# Designing a minibinder against a Triticum RNase H type-1 domain-containing protein

The target is an RNase H type-1 domain-containing protein from Triticum.

Target sequence: MWVKPPINCYKLNVDAAFFEDGTGAAAAILRNNRGEALAGASWLLHHLLDSTTAEAVAIQRGLELVEGLGCHQVIVESDSLEVIQACNGVIEIWSPYTAILADCFQKSYRIGVVSFTHCLREANRLAHNLARHSFNLNTTLVWDGDPPSFLLSDIVDDVTLI

Starting binder sequence: MMDQAEKYFDLMTKMFLHFAPSINSPDNTEEEREEKEEHLLLFLRNFVDFLEDFVEFLEREREREQ

Predicted structure:
């Protein structure tokens, strides 16, 4: 399901929840090549236009987290096919999230080597659960080091071949 | 770094080309046009920031080669 990044590369899984009233939450989780969740964060979001905009914000905030940590080779992974395709140049019309993606590209350039990949929802459970947790509890989280305990089973499950 | 800069320059240029037709559409209400112009301004600020980072990189590379 979830695939470990190569040696010297990190994987940043992002997700966002969006609701009809324009509120939501975003999450980002950074894992090394052994699948250890070294850092992560969640954010409460407001005034969102749609779900694809929410996902773009999740990428933007996740890249800000990475930029602060000094990682230089990062795979950004999202279950939003539309946003990932846009990040890779499949852009046919103007979209509300286009300015957000420009900020993502500027940050990606400052980071170093960044790639954008699509994954299935099953491979993005950690980020999904973090975003939902923060939205449901109306709270935000940030860590660098030991992840929150409620994520530990999902972290172990992602690196266990069954 | 030159490969990454070219990649992002191409992506942002492609994105910019899609903004202009959208802003000039006769179907826009005044409010819609104003919103799109605000997004374009934000986009351009981000594009400028990228270009400044790229220029700074090039200046540092020239200093190293001296």
């Amino acid at each position: 399901m979830w695939v470990k990044p190569p040696i010297n590369c990190y994987k940043l899984n992002v997700d966002a929840a969006f609701f009809e009233d324009g509120t939501g939450a975003a999450a980002a989780i950074l894992r090394n090549n052994r699948g250890e969740a070294l850092a992560g964060a969640s954010w409460l979001l407001h005034h969102l236009l749609d779900s694809t905009t929410a996902e773009a914000v999740a990428i933007q905030r996740g890249l800000e987290l990475v930029e602060g940590l000094g990682c230089h080779q990062v795979i950004v992974e999202s279950d939003s096919l539309e946003v990932i395709q846009a990040c890779n140049g499949v852009i046919e019309i103007w979209s509300p999230y286009t300015a957000i993606l420009a900020d993502c590209f500027q940050k990606s350039y400052r980071i170093g080597v960044v790639s954008f990949t699509h994954c299935l929802r099953e491979a993005n459970r950690l980020a999904h659960n973090l975003a939902r947790h923060s939205f449901n509890l109306n709270t935000t989280l940030v860590w660098d080091g030991d992840p929150p305990s409620f994520l530990l089973s999902d972290i172990v499950d992602d690196v266990t071949l069954i | 770094m030159m490969d990454q800069a070219e990649k992002y320059f191409d992506l942002m240029t492609k994105m910019f080309l899609h903004f202009a037709p959208s802003i000039n559409s006769p179907d826009n209400t005044e409010e819609e046009r104003e919103e799109k112009e605000e997004h374009l301004l934000l986009f351009l600020r981000n594009f400028v920031d990228f270009l400044e980072d790229f220029v700074e990189f090039l200046e540092r590379e020239r200093e190293r080669e001296q």

All structures and binding effects here are computed from a model's assessment of the interface, not measured.

## Variant 1: Y8V, L42Y, F43H, N46K

Binder Tyr8 packs against target Phe105, Ser108 and Tyr109. Leu42, Phe43 and Asn46 surround target Ala99, with Asn46 hydrogen-bonding to its backbone.

Together, the mutations are predicted to diminish binding sharply. No reliable pose emerges, though polar histidine may suit this largely nonpolar patch poorly.

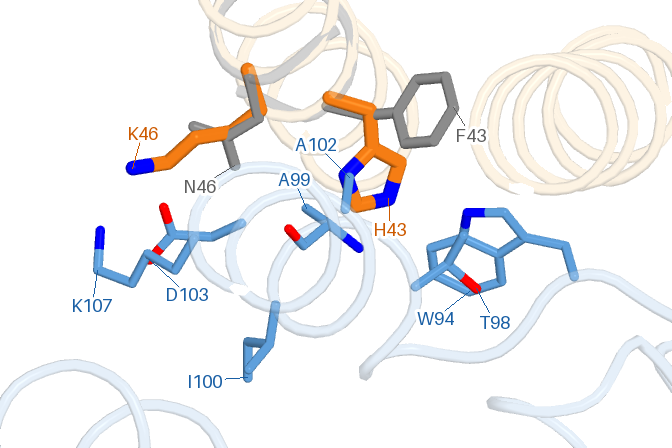
F43H and N46K are overlaid on the earlier pose near target Ala99 and Ala102, with old side chains gray, new ones orange and target residues blue. The close-ups each come from a single predicted structure, whose polar contacts are dashed; the text goes by what most predictions agree on, which may be fewer bonds.

## Variant 2: E6R

Binder Glu6, in the first helix, makes no lasting target contact.

Reversing its charge is predicted to diminish binding. Arg6 makes none either, so contacts leave this unexplained.

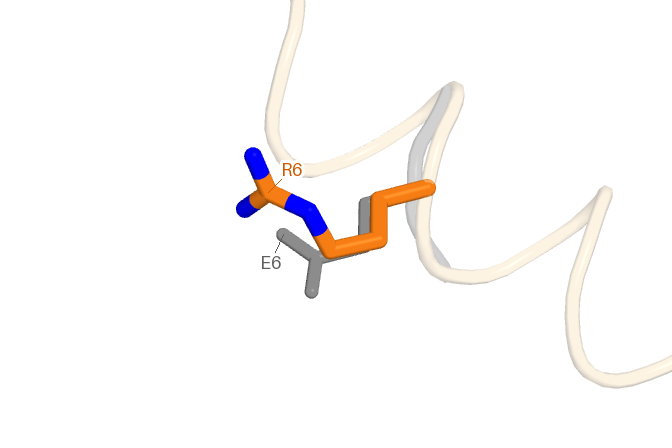
E6R is shown with no target residue close enough to draw.

## Variant 3: A5G, K7R, F19K, D53S

Binder Ala5 touches target Tyr109, Lys7 hydrogen-bonds to target Val114's backbone, and Phe19 covers target Trp94. Asp53 engages the target's Gln106, Tyr109 and Arg110.

This set is predicted to diminish binding greatly, leaving the pose uncertain. Helix-loosening glycine and the loss of Asp53's charge are possible contributors.

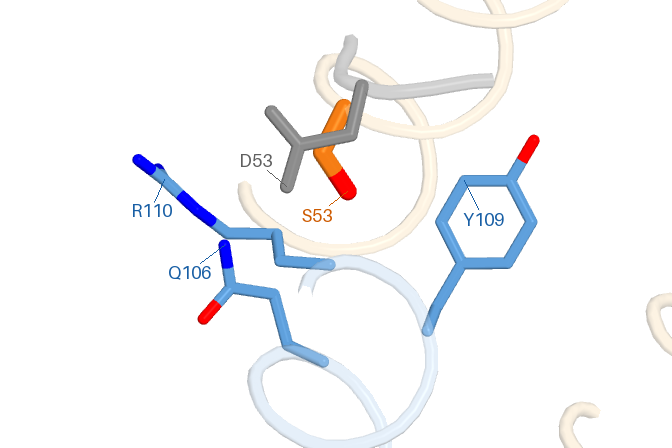
D53S is overlaid on the earlier pose beside target Gln106, Tyr109 and Arg110.

## Variant 4: F57D

Binder Phe57, in the second helix, only grazes target Tyr109.

The mutation is predicted to boost binding and gives the current lead. Asp57 packs against that tyrosine and hydrogen-bonds to it, although binder His39 loses touch with target Trp94. A carboxylate probably serves the tyrosine's hydroxyl better than a loosely placed ring.

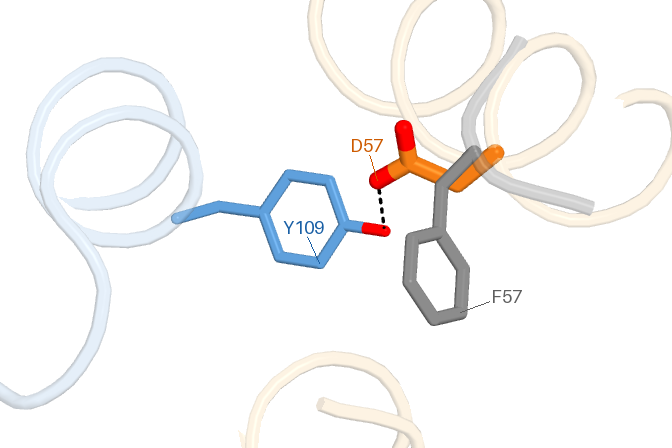
F57D is shown beside target Tyr109.

## Variant 5: A5K, M15I, D49S

Binder Ala5 now just brushes target Tyr109, Met15 nestles among target Thr98, Leu101 and Phe105, and Asp49 meets target Gln106.

These changes are predicted to diminish binding substantially, even though Lys5 packs on Tyr109 and Ser49 hydrogen-bonds to Gln106. Ile15 touches target Ile91 and Phe105, but both it and binder Phe43 lose Thr98. Branched isoleucine may lack methionine's flexible reach.

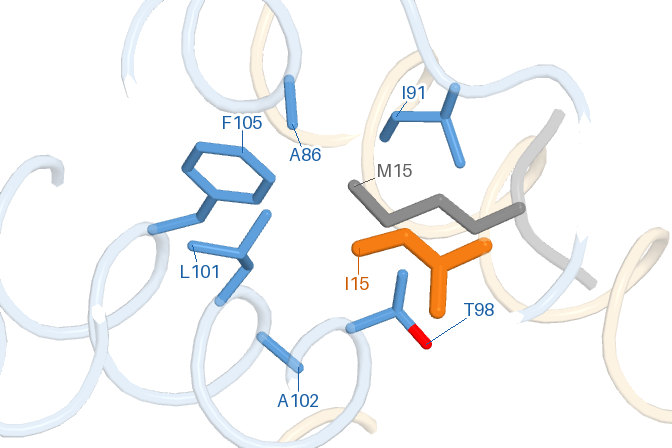
M15I is shown among target Ile91, Thr98, Leu101 and Phe105.

## Variant 6: K7A

In the current lead, binder Lys7 lightly touches target Val114.

Trimming it is predicted to diminish binding. That touch disappears, as does binder Met1's packing on target Tyr109. A long side chain may help seat this end of the helix, though the evidence is thin.

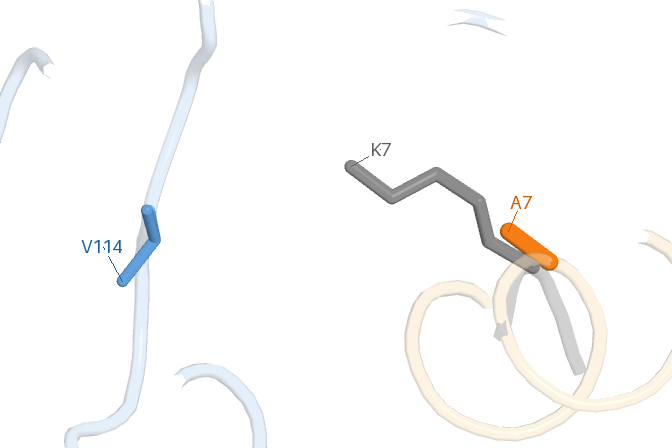
K7A is shown near target Val114.

## Variant 7: K14S, D49G, D53E, F54A

Binder Lys14 grazes target Glu92, Asp49 rests on target Gln106, and Phe54 on target Tyr109. Asp53 hydrogen-bonds to Gln106 and forms a salt bridge with target Arg110.

Predicted binding is essentially unchanged, and the current lead stays. Contacts at 14 and 49 fade, but Glu53 preserves both polar interactions and Ala54 still reaches Tyr109. Keeping an acid at 53 may matter more than side-chain bulk nearby.

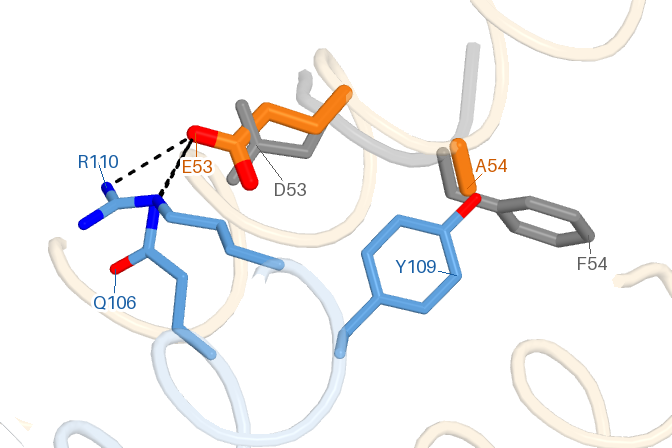
D53E and F54A are shown with target Gln106, Tyr109 and Arg110.

## Variant 8: K7L, M12L, K14E, F19R

Binder Lys7 and Lys14 skim target Val114 and Glu92, respectively. Met12 lies against target Ala102 and Phe105, and Phe19 against target Trp94.

The combination is predicted to diminish binding severely, and no dependable pose results. Glu14 might repel Glu92, or Arg19 crowd Trp94, but neither is tested alone.

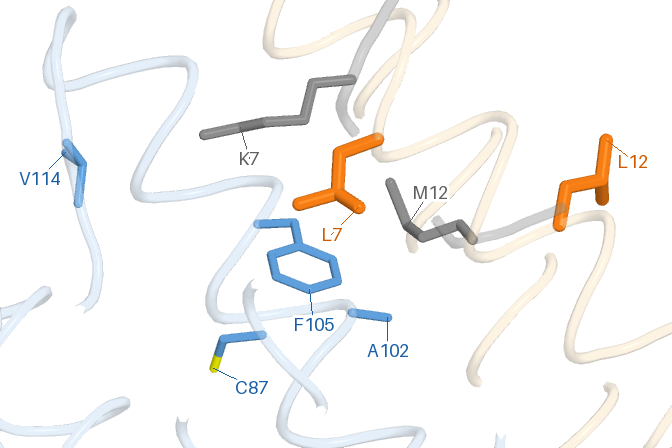
K7L and M12L are overlaid on the earlier pose near target Ala102, Phe105 and Val114.

## Variant 9: Y8I, F19A, H39N, E65R

Binder Tyr8 contacts target Phe105, Ser108 and Tyr109, Phe19 meets target Trp94, and His39 meets target Pro96. Glu65 has no regular partner.

This variant is predicted to boost binding and becomes the current lead. Ile8 retains Phe105 and Tyr109, while Arg65 stays free. Asn39 hydrogen-bonds to Trp94 and the Pro96 backbone. Ala19 still touches Trp94, now joined by binder Ser22 and Leu40. Smaller side chains may let the tryptophan settle between the helices, though no single mutation can claim the gain.

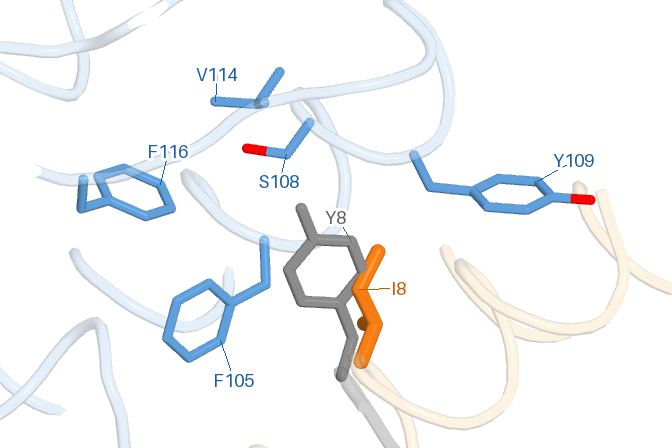
Y8I is shown with target Phe105, Ser108 and Tyr109.

## Variant 10: M1S

Binder Met1, at the chain's tip, makes glancing contact with target Tyr109.

The swap is predicted to leave binding about the same and is not kept. Ser1 touches just as lightly, suggesting a peripheral position.

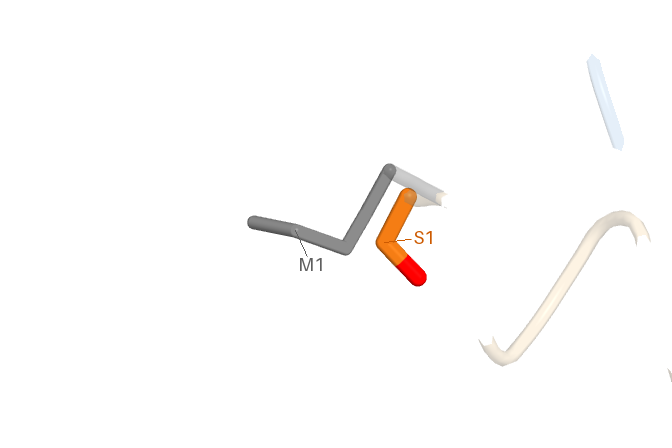
M1S is shown with no target residue within drawing range.

## Variant 11: D53R

Binder Asp53 hydrogen-bonds to target Gln106 and pairs with target Arg110.

Arginine here is predicted to diminish binding. It still packs against target Tyr109 and Arg110, but both polar interactions vanish, and binder Asp49 loses Gln106. Replacing a salt bridge with neighboring positive charges is the likely cost.

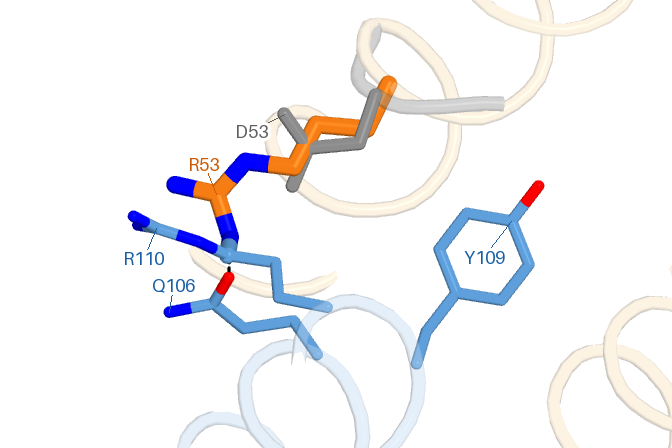
D53R is shown facing target Gln106, Tyr109 and Arg110.

## Variant 12: N39D, L40S, D49G, D53A

Binder Asn39 hydrogen-bonds to target Trp94 and Pro96, and Leu40 flanks Trp94. Asp49 and Asp53 meet target Gln106, with Asp53 also bridging to target Arg110.

Jointly, they are predicted to diminish binding markedly. Asp39 loses the hydrogen bonds, plausibly because it lacks asparagine's donor group. Ser40 and Gly49 hardly reach the target, and Ala53 keeps only target Tyr109. Weakening both ends of the interface probably compounds the loss.

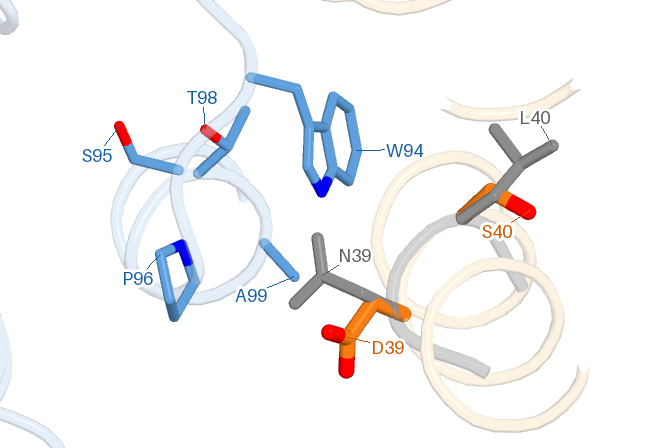
N39D and L40S are shown near target Trp94 and Pro96.

## Variant 13: I8V, D53A, F54Y

Binder Ile8, Asp53 and Phe54 all touch target Tyr109, and Asp53 also binds target Gln106 and Arg110.

This trio is predicted to diminish binding. Tyr54 retains Tyr109, shorter Val8 loses it, and Ala53 forms neither hydrogen bond nor salt bridge. The missing acid is again a suspect, alongside thinner packing.

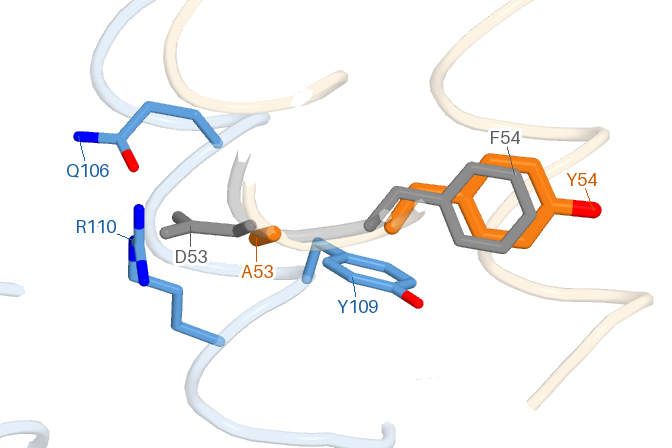
D53A and F54Y are shown beside target Gln106, Tyr109 and Arg110.

## Variant 14: A5R, M15W, N39W, F43V

Binder Ala5 meets target Tyr109, and Met15 sits among target Ile91, Thr98, Leu101 and Phe105. Asn39 hydrogen-bonds to target Trp94, while Phe43 spans the target's Trp94, Thr98, Ala99 and Ala102.

The mutations are predicted to diminish binding drastically, with no trustworthy pose. The new tryptophans may overfill their sites, while valine may leave a gap.

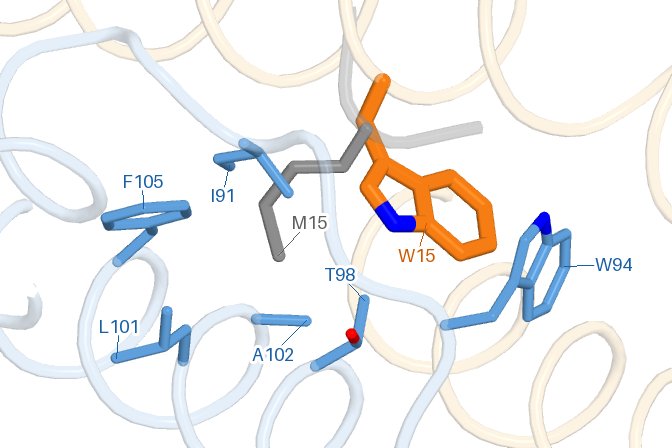
M15W is shown among target Ile91, Thr98, Leu101 and Phe105.

## Variant 15: K7R, N46S, E61D

Binder Lys7 and Glu61 have no persistent target contact in the current lead. Asn46 hydrogen-bonds to target Ala99's backbone and touches target Ala102 and Asp103.

The set is predicted to boost binding and is carried forward. Arg7 brushes target Cys87, Ser46 keeps only Ala102, and Asp61 stays free. With a hydrogen bond lost, the contacts offer no clear explanation.

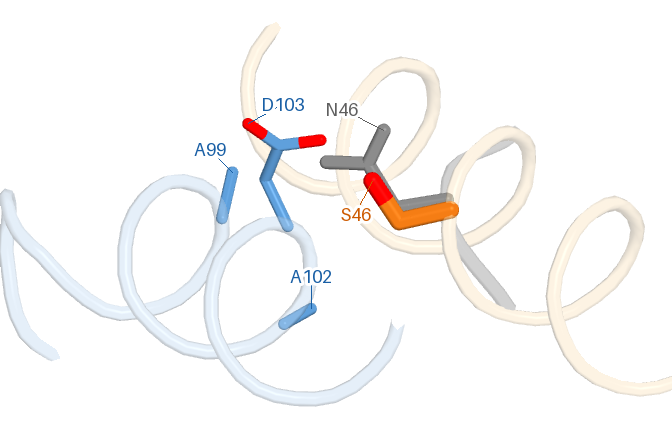
N46S is shown near target Ala99, Ala102 and Asp103.

## Variant 16: M1S

Binder Met1 still only skims target Tyr109.

Serine is again predicted to make little difference to binding and is not adopted. It keeps the same faint contact.

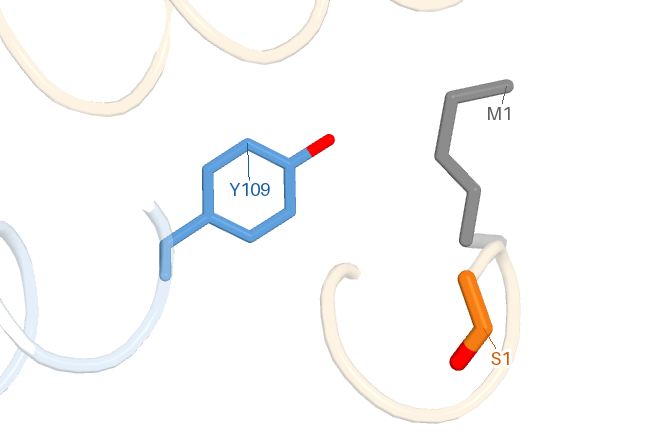
M1S is shown near target Tyr109.

## The final design

Variant 15 is the best overall, carrying K7R, Y8I, F19A, H39N, N46S, F57D, E61D and E65R. Its interface is confidently modelled, and it is predicted to bind far better than the starting design.

Final binder sequence: MMDQAERIFDLMTKMFLHAAPSINSPDNTEEEREEKEENLLLFLRSFVDFLEDFVEDLERDRERRQ

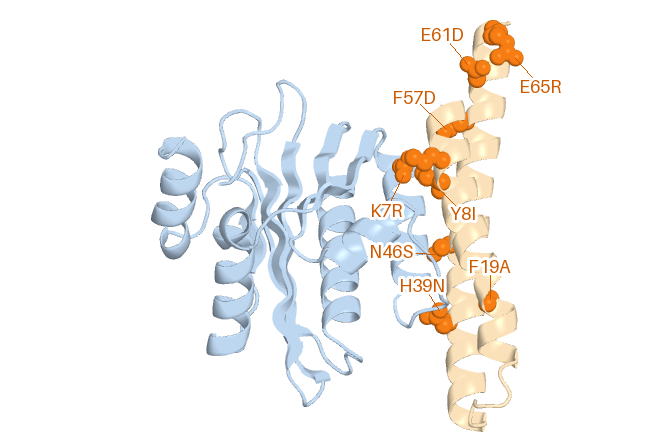
The final complex shows the target in pale blue, the binder in pale orange and the changed side chains as orange spheres.

## What this target wants from a binder

The predictions favor a nonpolar center, with binder Ile8, Leu11, Met12, Met15 and Phe43 covering the target surface around Thr98, Ala102 and Phe105. At one end, they favor enclosing target Trp94 with small residues at binder positions 19 and 22, leucine at 40 and hydrogen-bonding asparagine at 39. Nearby, binder His18 hydrogen-bonds to the backbone of target Ile91 and Glu92.

At the other end, they favor acids: aspartate or glutamate at binder position 53 for target Gln106 and Arg110, and aspartate at 57 for target Tyr109, which binder Phe50 and Phe54 also touch. Binder position 1 appears tolerant, and 49 and 54 may be too.

The single mutations to avoid are D53R, K7A and E6R. Replacing binder Met15 or Phe43, or placing a positive charge at 19, also looks unfavorable, although that evidence comes only from combined mutations.